# Tuning a minibinder against ribosomal protein uL23

The starting design is a 69-residue minibinder that rests its second and third helices against uL23, a protein of the large ribosomal subunit. Every structure and binding outcome here is a computed prediction, with no experimental measurement behind it.

Target sequence: MKPLHEILKRPLVTEKTVQQEGEAQVVAFEVKREANKVEIKKAVEQAFEVKVKNVNTVLVAGKVKRLGRTYGKRSNWKKAYVTLAEGSSIDLFGV

Starting design: PSPEELIREIRSLLDRMNPDQREDGIFIVSMHMDILEMYARQKGLPPTPRSIAHMLRATKKVLRRLLNQ

The predicted pose of the binder on its target:
Amino acid sequence: MKPLHEILKRPLVTEKTVQQEGEAQVVAFEVKREANKVEIKKAVEQAFEVKVKNVNTVLVAGKVKRLGRTYGKRSNWKKAYVTLAEGSSIDLFGV
Amino acid sequence: PSPEELIREIRSLLDRMNPDQREDGIFIVSMHMDILEMYARQKGLPPTPRSIAHMLRATKKVLRRLLNQ
């Protein structure tokens, strides 16, 4: 199994794109572009001791940036939306 | 235990890991700290000692499992 740092890069601010009375937590991560859903699921489960119900990934287009003498484009990156199984949560605050 | 005691326990766990495990262990600590910082910033208040201890207990548990693999 690949090391965790070869799969996950960093957590992203939780986007509450769907606000419902449901209890399933969705947490977002920036992940390595080569990471697949199975790898992401296992990595999150190991890193946080949670069960993952589902992983959705999307490629996010890098921004085009004007530099003084050239154009630069940032690399595309992969975002993963990780849905935790019912009864699991990432609660590091203890509130 | 206090946050200081938990930090010492976490450091001890990391010191017992082989280099590959330790790289993952350090990454886990960094990721847990990033999440704590994000939530604190969202609330506009610094983390309390209680919330820091709660996070460190979770971190210690994950590291202990990693060490035992």
């Amino acid at each position: 199994m690949k090391p965790l740092h070869e799969i996950l890069k960093r957590p992203l601010v939780t986007e509450k794109t769907v606000q419902q009375e449901g209890e399933a937590q969705v947490v977002a991560f920036e992940v390595k572009r080569e990471a697949n859903k199975v790898e992401i699921k296992k990595a999150v489960e190991q890193a946080f001791e949670v069960k993952v119900k589902n992983v959705n990934t999307v490629l996010v287009a890098g921004k085009v940036k004007r530099l003084g003498r050239t154009y630069g484009k940032r690399s595309n990156w992969k975002k993963a939306y990780v849905t935790l199984a019912e009864g699991s949560s990432i609660d590091l605050f203890g509130v | 235990p206090s946050p200081e005691e938990l930090i010492r326990e976490i450091r001890s766990l990391l010191d017992r890991m082989n280099p590959d495990q330790r790289e993952d262990g350090i990454f886990i600590v960094s990721m847990h700290m990033d999440i704590l910082e994000m939530y604190a910033r969202q609330k506009g208040l610094p983390p309390t000692p209680r919330s820091i201890a709660h996070m460190l207990r979770a971190t210690k548990k994950v590291l202990r499992r990693l060490l035992n693999q």

Helix 2 supplies most of the interface, running from the target's Pro3, Leu4 and His5 across a hydrophobic patch formed by Pro11, Phe48 and Leu92. Helix 3 lies alongside, reaching target Phe93 and Glu49. Each variant is compared with the working design, the best so far, which at first is the starting design.

## 1. Ile35→Leu

Gain, loss or no change from Ile35→Leu?

Prediction: No real change. Both side chains sit against target Pro11, Phe48 and Leu92, suggesting that this patch accepts either branching pattern. Ile35 stays.

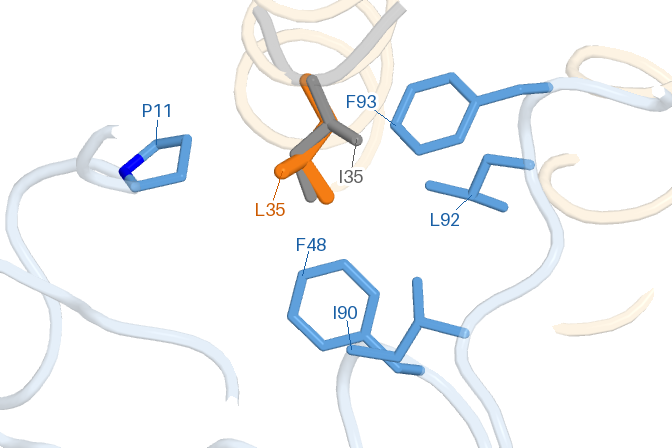
Ile35→Leu near target Pro11, Phe48 and Leu92, with the old side chain gray, the new one orange and target residues blue. Each close-up shows one of several predicted models, with close polar atoms joined by dashes; a bond that most other predictions lack is treated as absent in the text.

## 2. Tyr39→Phe

Is Tyr39→Phe a downgrade from the working design?

Prediction: No, essentially a lateral move. Either ring meets target Phe93, so the hydroxyl appears to add little in this design. Tyr39 stays.

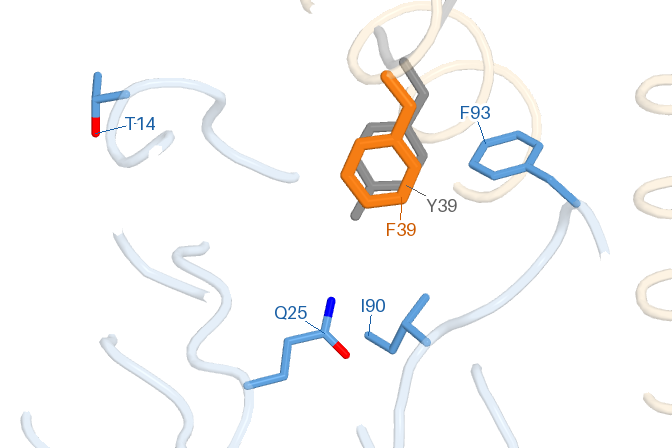
Tyr39→Phe beside target Gln25, Ile90 and Phe93.

## 3. Phe27→Glu/Val62→His

Does Phe27→Glu/Val62→His disrupt association with the target?

Prediction: Yes, severely. Binder Phe27 had covered target Leu4, His5, Leu8 and Lys9, while Val62 met target Ala47, Phe48 and Glu49. The variant cannot be placed reliably and is dropped. Polar groups probably suit these largely nonpolar surfaces poorly, though either mutation could be responsible.

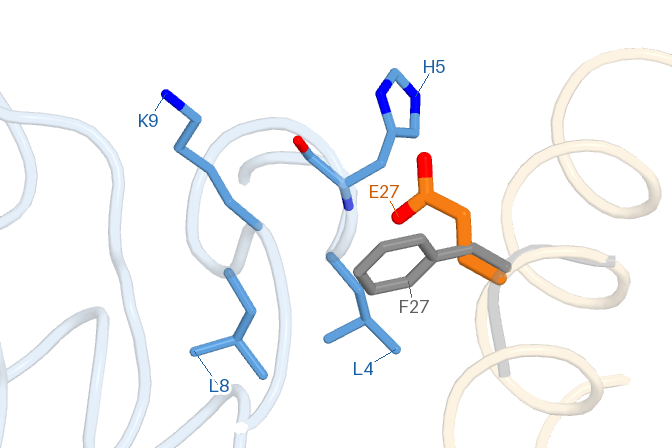
Phe27→Glu, overlaid on the earlier pose, near target Leu4, His5, Leu8 and Lys9.

## 4. Asp20→Val/Phe27→Leu

Gain, loss or no change from Asp20→Val/Phe27→Leu?

Prediction: A large gain. Early in helix 2, Asp20 had no stable partner, whereas valine reaches target Pro3. Leu27 keeps target Leu4, His5 and Leu8 but gives up Lys9. Binder Ile28 also picks up target Ala47.

Added nonpolar contact and a better fit at position 27 are both plausible causes, but their shares cannot be separated. This becomes the working design.

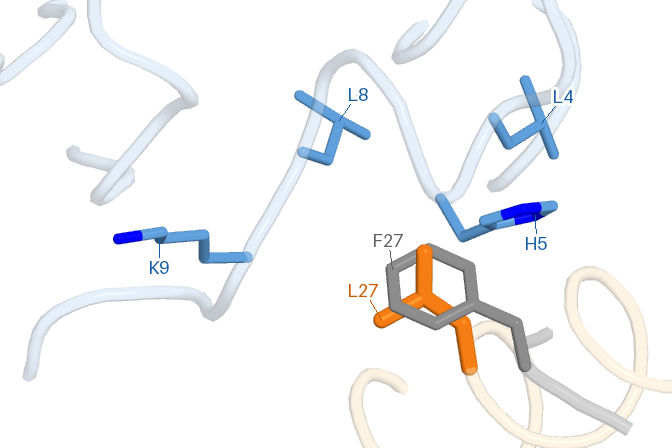
Phe27→Leu beside target Leu4, His5, Leu8 and Lys9.

## 5. Leu27→Met

Should Leu27→Met count as a downgrade?

Prediction: Yes, a downgrade. Methionine touches the same target residues, Leu4, His5 and Leu8, so the contacts do not explain the loss. Its more flexible chain may cost more to hold in place. Leu27 stays.

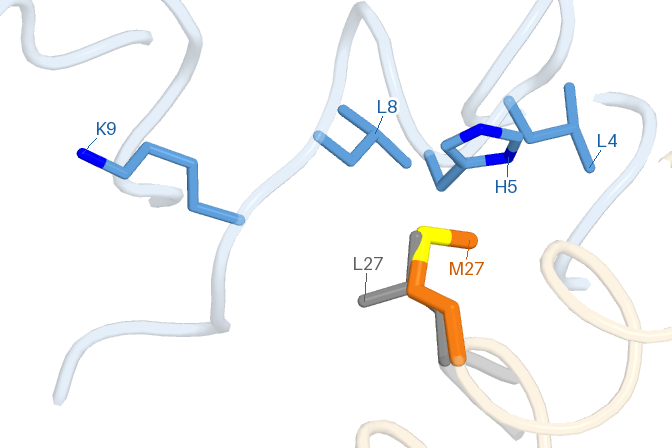
Leu27→Met beside target Leu4, His5, Leu8 and Lys9.

## 6. His32→Ile

Does His32→Ile disrupt binding?

Prediction: Yes, badly. In the middle of helix 2, His32 hydrogen-bonds to the backbone of target Ala47 and lies against Phe48 and Leu92. Isoleucine keeps only Phe48, and binder Leu36 and His54 lose contacts with the target's Asp91–Phe93 stretch. A side chain unable to make the hydrogen bond seems to loosen its neighbors too. His32 stays.

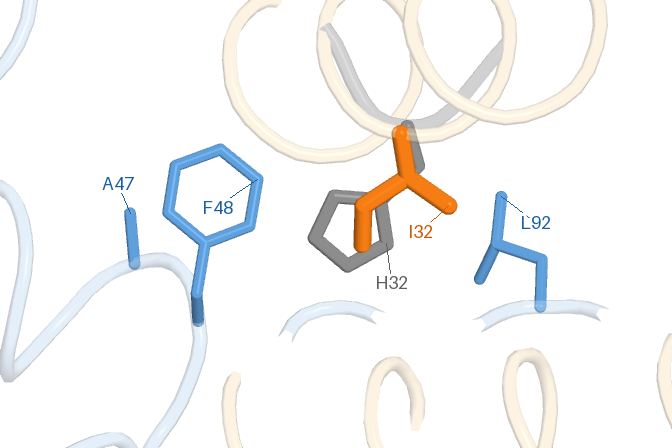
His32→Ile near target Ala47, Phe48 and Leu92.

## 7. Tyr39→Gln

Gain, loss or no change from Tyr39→Gln?

Prediction: A gain. In the working design, Tyr39 touches target Phe93 and hydrogen-bonds to Gln25 and the Ile90 backbone. Glutamine instead bonds to the backbone of target Ile90, Leu92 and Phe93, while binder Leu36 gains target Leu92 and binder Leu45 gains Phe93.

An amide both donates and accepts hydrogen bonds, which probably suits this loop's available backbone groups. Gln39 is carried forward.

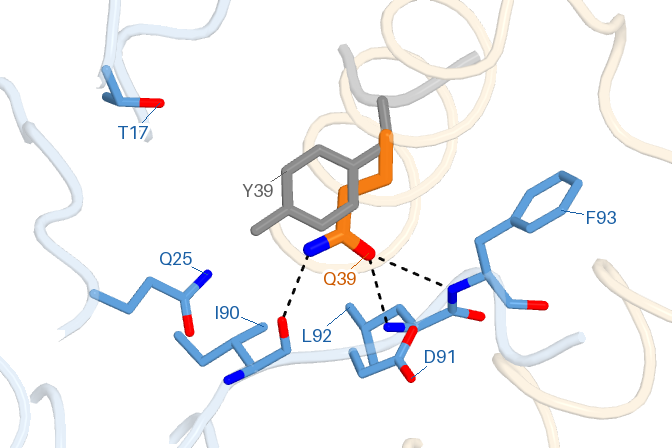
Tyr39→Gln among target Gln25, Ile90, Leu92 and Phe93.

## 8. Arg50→Ile

Is Arg50→Ile a step down from the working design?

Prediction: No, a step sideways. This helix 3 position only grazes target Val95 with either residue, which may be why its charge matters little. Arg50 stays.

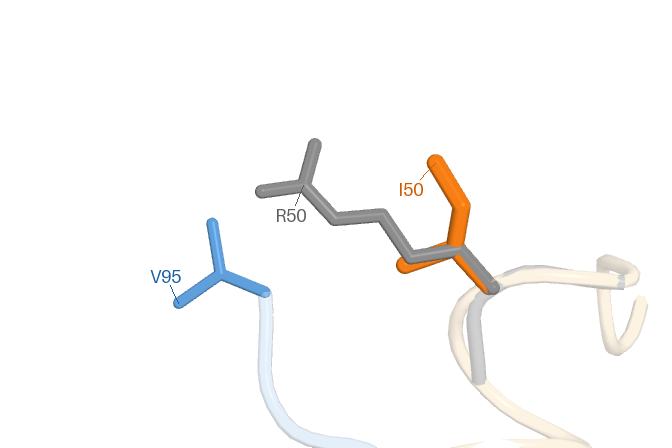
Arg50→Ile near target Val95.

## 9. Asp24→Ile

Does Asp24→Ile disrupt association with uL23?

Prediction: Yes, severely. Binder Asp24 nestles against target Pro3 and Leu4, hydrogen-bonding to the Leu4 and His5 backbone and the His5 side chain. With isoleucine, no dependable bound structure emerges.

Aspartate likely caps the start of this target helix, where backbone NH groups need partners that a hydrocarbon cannot supply. Asp24 stays.

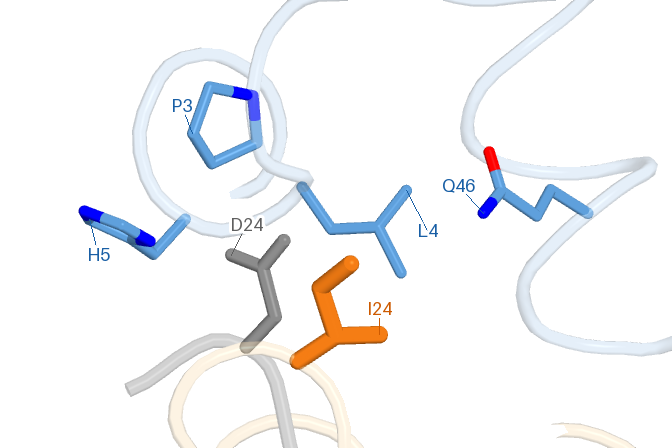
Asp24→Ile near target Pro3, Leu4 and His5.

## 10. Ser51→Trp

Gain, loss or no change from Ser51→Trp?

Prediction: A loss. Both residues reach target Phe93 from helix 3. Despite some new contacts elsewhere, binder Gln39 loses its hydrogen bond to the Phe93 backbone, and binder Leu45 parts from Phe93 too. The bulky indole may crowd this corner. Ser51 stays.

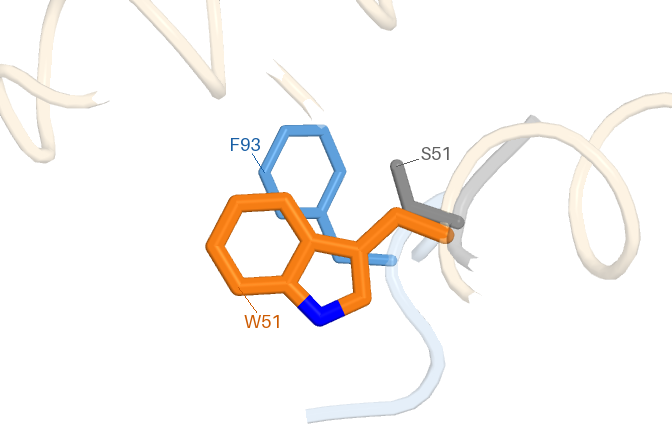
Ser51→Trp beside target Phe93.

## 11. Glu23→Met/Lys61→Arg

Should Glu23→Met/Lys61→Arg be considered a downgrade?

Prediction: No, the designs are about level. Binder position 23 still touches target His5, and arginine preserves lysine's salt bridge to target Glu49, so either positive side chain seems to serve. Neither mutation is kept.

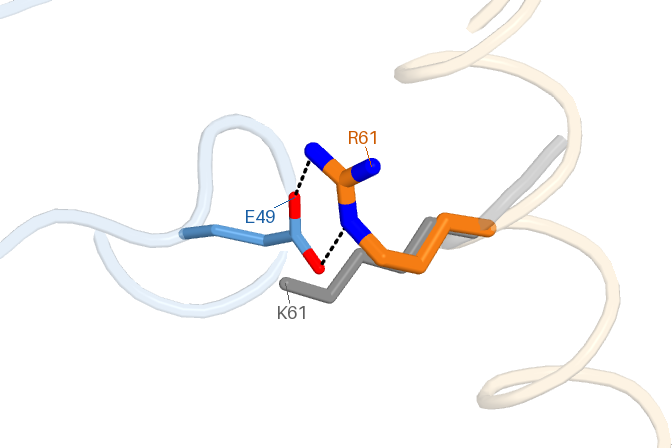
Lys61→Arg beside target Glu49.

## 12. Asp24→Ala/Ile35→Glu

Does Asp24→Ala/Ile35→Glu disrupt the complex?

Prediction: Yes, drastically, leaving the binder's placement uncertain. Alanine cannot make Asp24's hydrogen bonds to target Leu4 and His5, and Glu35 would bring a charge against target Pro11, Phe48 and Leu92. Either could account for the loss, and both are dropped.

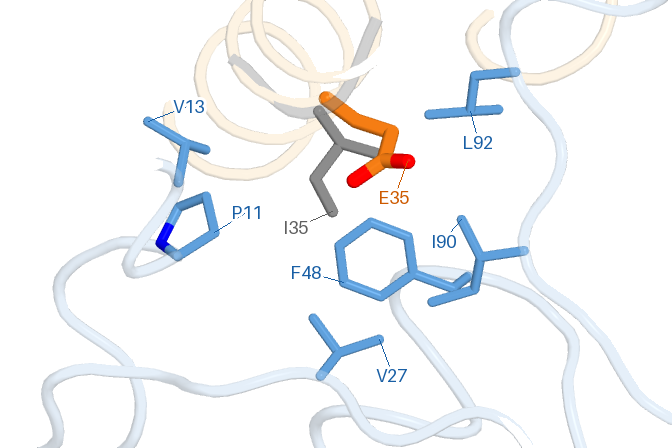
Ile35→Glu, overlaid on the earlier pose, near target Pro11, Phe48 and Leu92.

## 13. Met31→Arg/Lys43→Met

Gain, loss or no change from Met31→Arg/Lys43→Met?

Prediction: A large loss, with no trustworthy model of the complex. Binder Met31 had sat among target Leu8, Pro11, Phe29 and Phe48, while Lys43 touched target Phe93. Burying arginine in that hydrophobic cluster is the likelier problem, although the pair does not isolate it. Neither is kept.

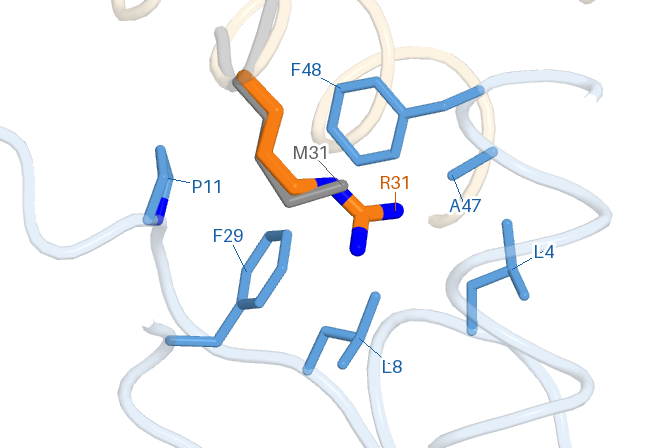
Met31→Arg, overlaid on the earlier pose, among target Leu8, Pro11, Phe29 and Phe48.

## 14. Gln42→Glu/His54→Tyr

Is Gln42→Glu/His54→Tyr a downgrade?

Prediction: No, essentially a lateral move. Binder Gln42 only brushes target Thr17, and glutamate finds no lasting partner. Tyr54 loses histidine's hydrogen bond to the target Asp91 backbone but still covers Leu92, Phe93 and Gly94, which may be enough. The working design is unchanged.

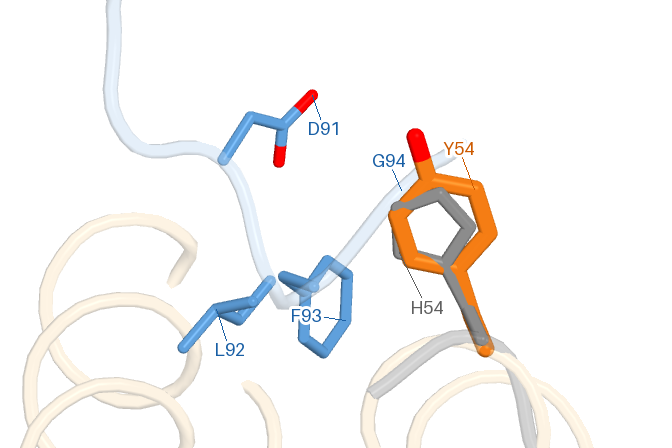
His54→Tyr beside target Asp91, Leu92, Phe93 and Gly94.

## 15. His32→Tyr/Leu36→Tyr

Does His32→Tyr/Leu36→Tyr disrupt association?

Prediction: No, it is essentially unaffected. Tyr32 keeps the hydrogen bond to the target Ala47 backbone and the contacts with Phe48 and Leu92. Tyr36, like leucine, meets target Leu92 and Phe93. Set beside design 6, this suggests that position 32 needs a ring that can donate a hydrogen bond. Neither mutation is kept.

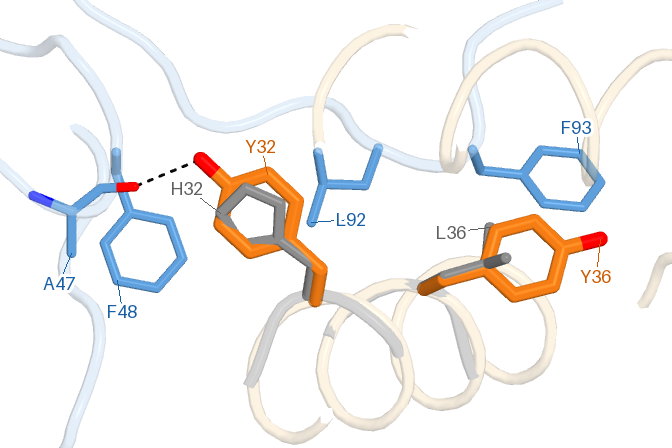
His32→Tyr/Leu36→Tyr near target Ala47, Phe48, Leu92 and Phe93.

## 16. Leu36→Asp

Gain, loss or no change from Leu36→Asp?

Prediction: No appreciable change. Aspartate loses target Leu92 but still touches Phe93. This helix 2 position may be exposed enough to keep a charge in water. Leu36 stays.

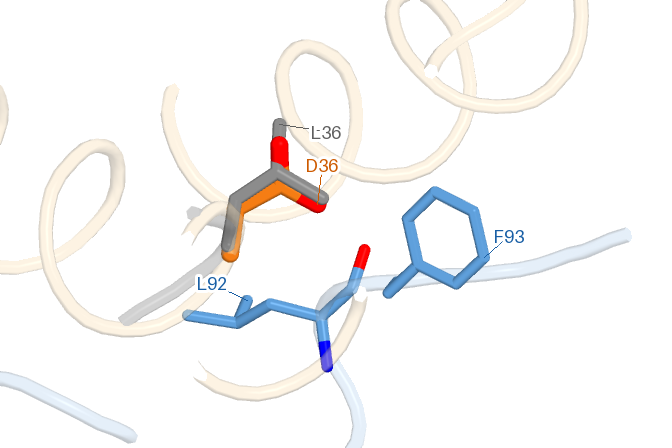
Leu36→Asp beside target Leu92 and Phe93.

## 17. His54→Tyr

Is His54→Tyr alone a step down?

Prediction: No, it fares about the same. The ring again covers target Leu92, Phe93 and Gly94 without bonding to Asp91, and binder Ile35 gains target Ile90. The hydrogen bond appears dispensable, or its loss is offset. His54 stays.

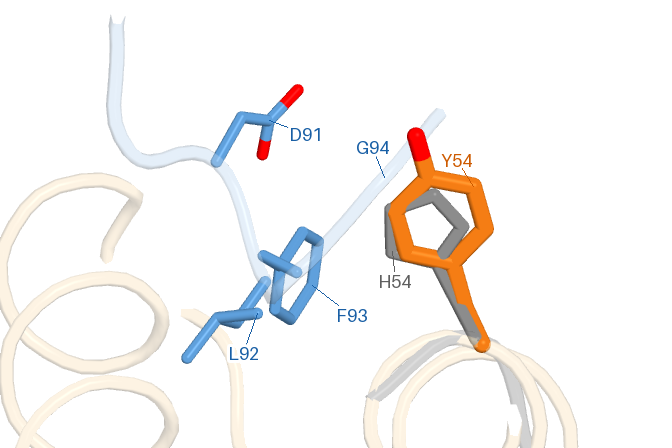
His54→Tyr near target Asp91, Leu92, Phe93 and Gly94.

## What uL23 wants from a binder

Design 7 ranks best overall. It carries Asp20→Val/Phe27→Leu/Tyr39→Gln and is predicted to bind far better than the start, with a confidently modelled interface.

Final design: PSPEELIREIRSLLDRMNPVQREDGILIVSMHMDILEMQARQKGLPPTPRSIAHMLRATKKVLRRLLNQ

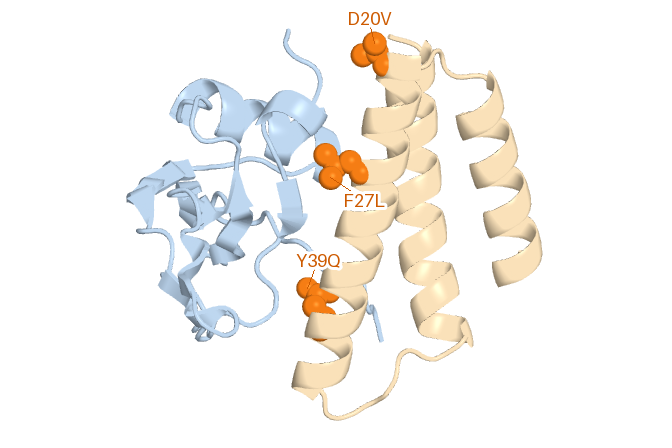
The final complex, with the target pale blue, the binder pale orange and side chains that differ from the start as orange spheres.

The predictions favor a hydrophobic stripe along binder helix 2: Val20 and Leu27 together near the target's N-terminus, Met31 in the central cluster, and isoleucine or leucine at 35. They also favor polar binder residues that engage the target's backbone: aspartate at 24, a hydrogen-bonding ring such as histidine at 32, and glutamine at 39. On helix 3, small serine is preferred to tryptophan at 51, and either lysine or arginine at 61 pairs with target Glu49.

Binder positions 23, 36, 42, 50 and 54 tolerate the substitutions tried. The predictions argue against methionine at 27, bulk at 51, and removing the hydrogen bonds at 24 or 32. Charges at 27, 31 and 35 also look best avoided, although each appears only alongside a second mutation.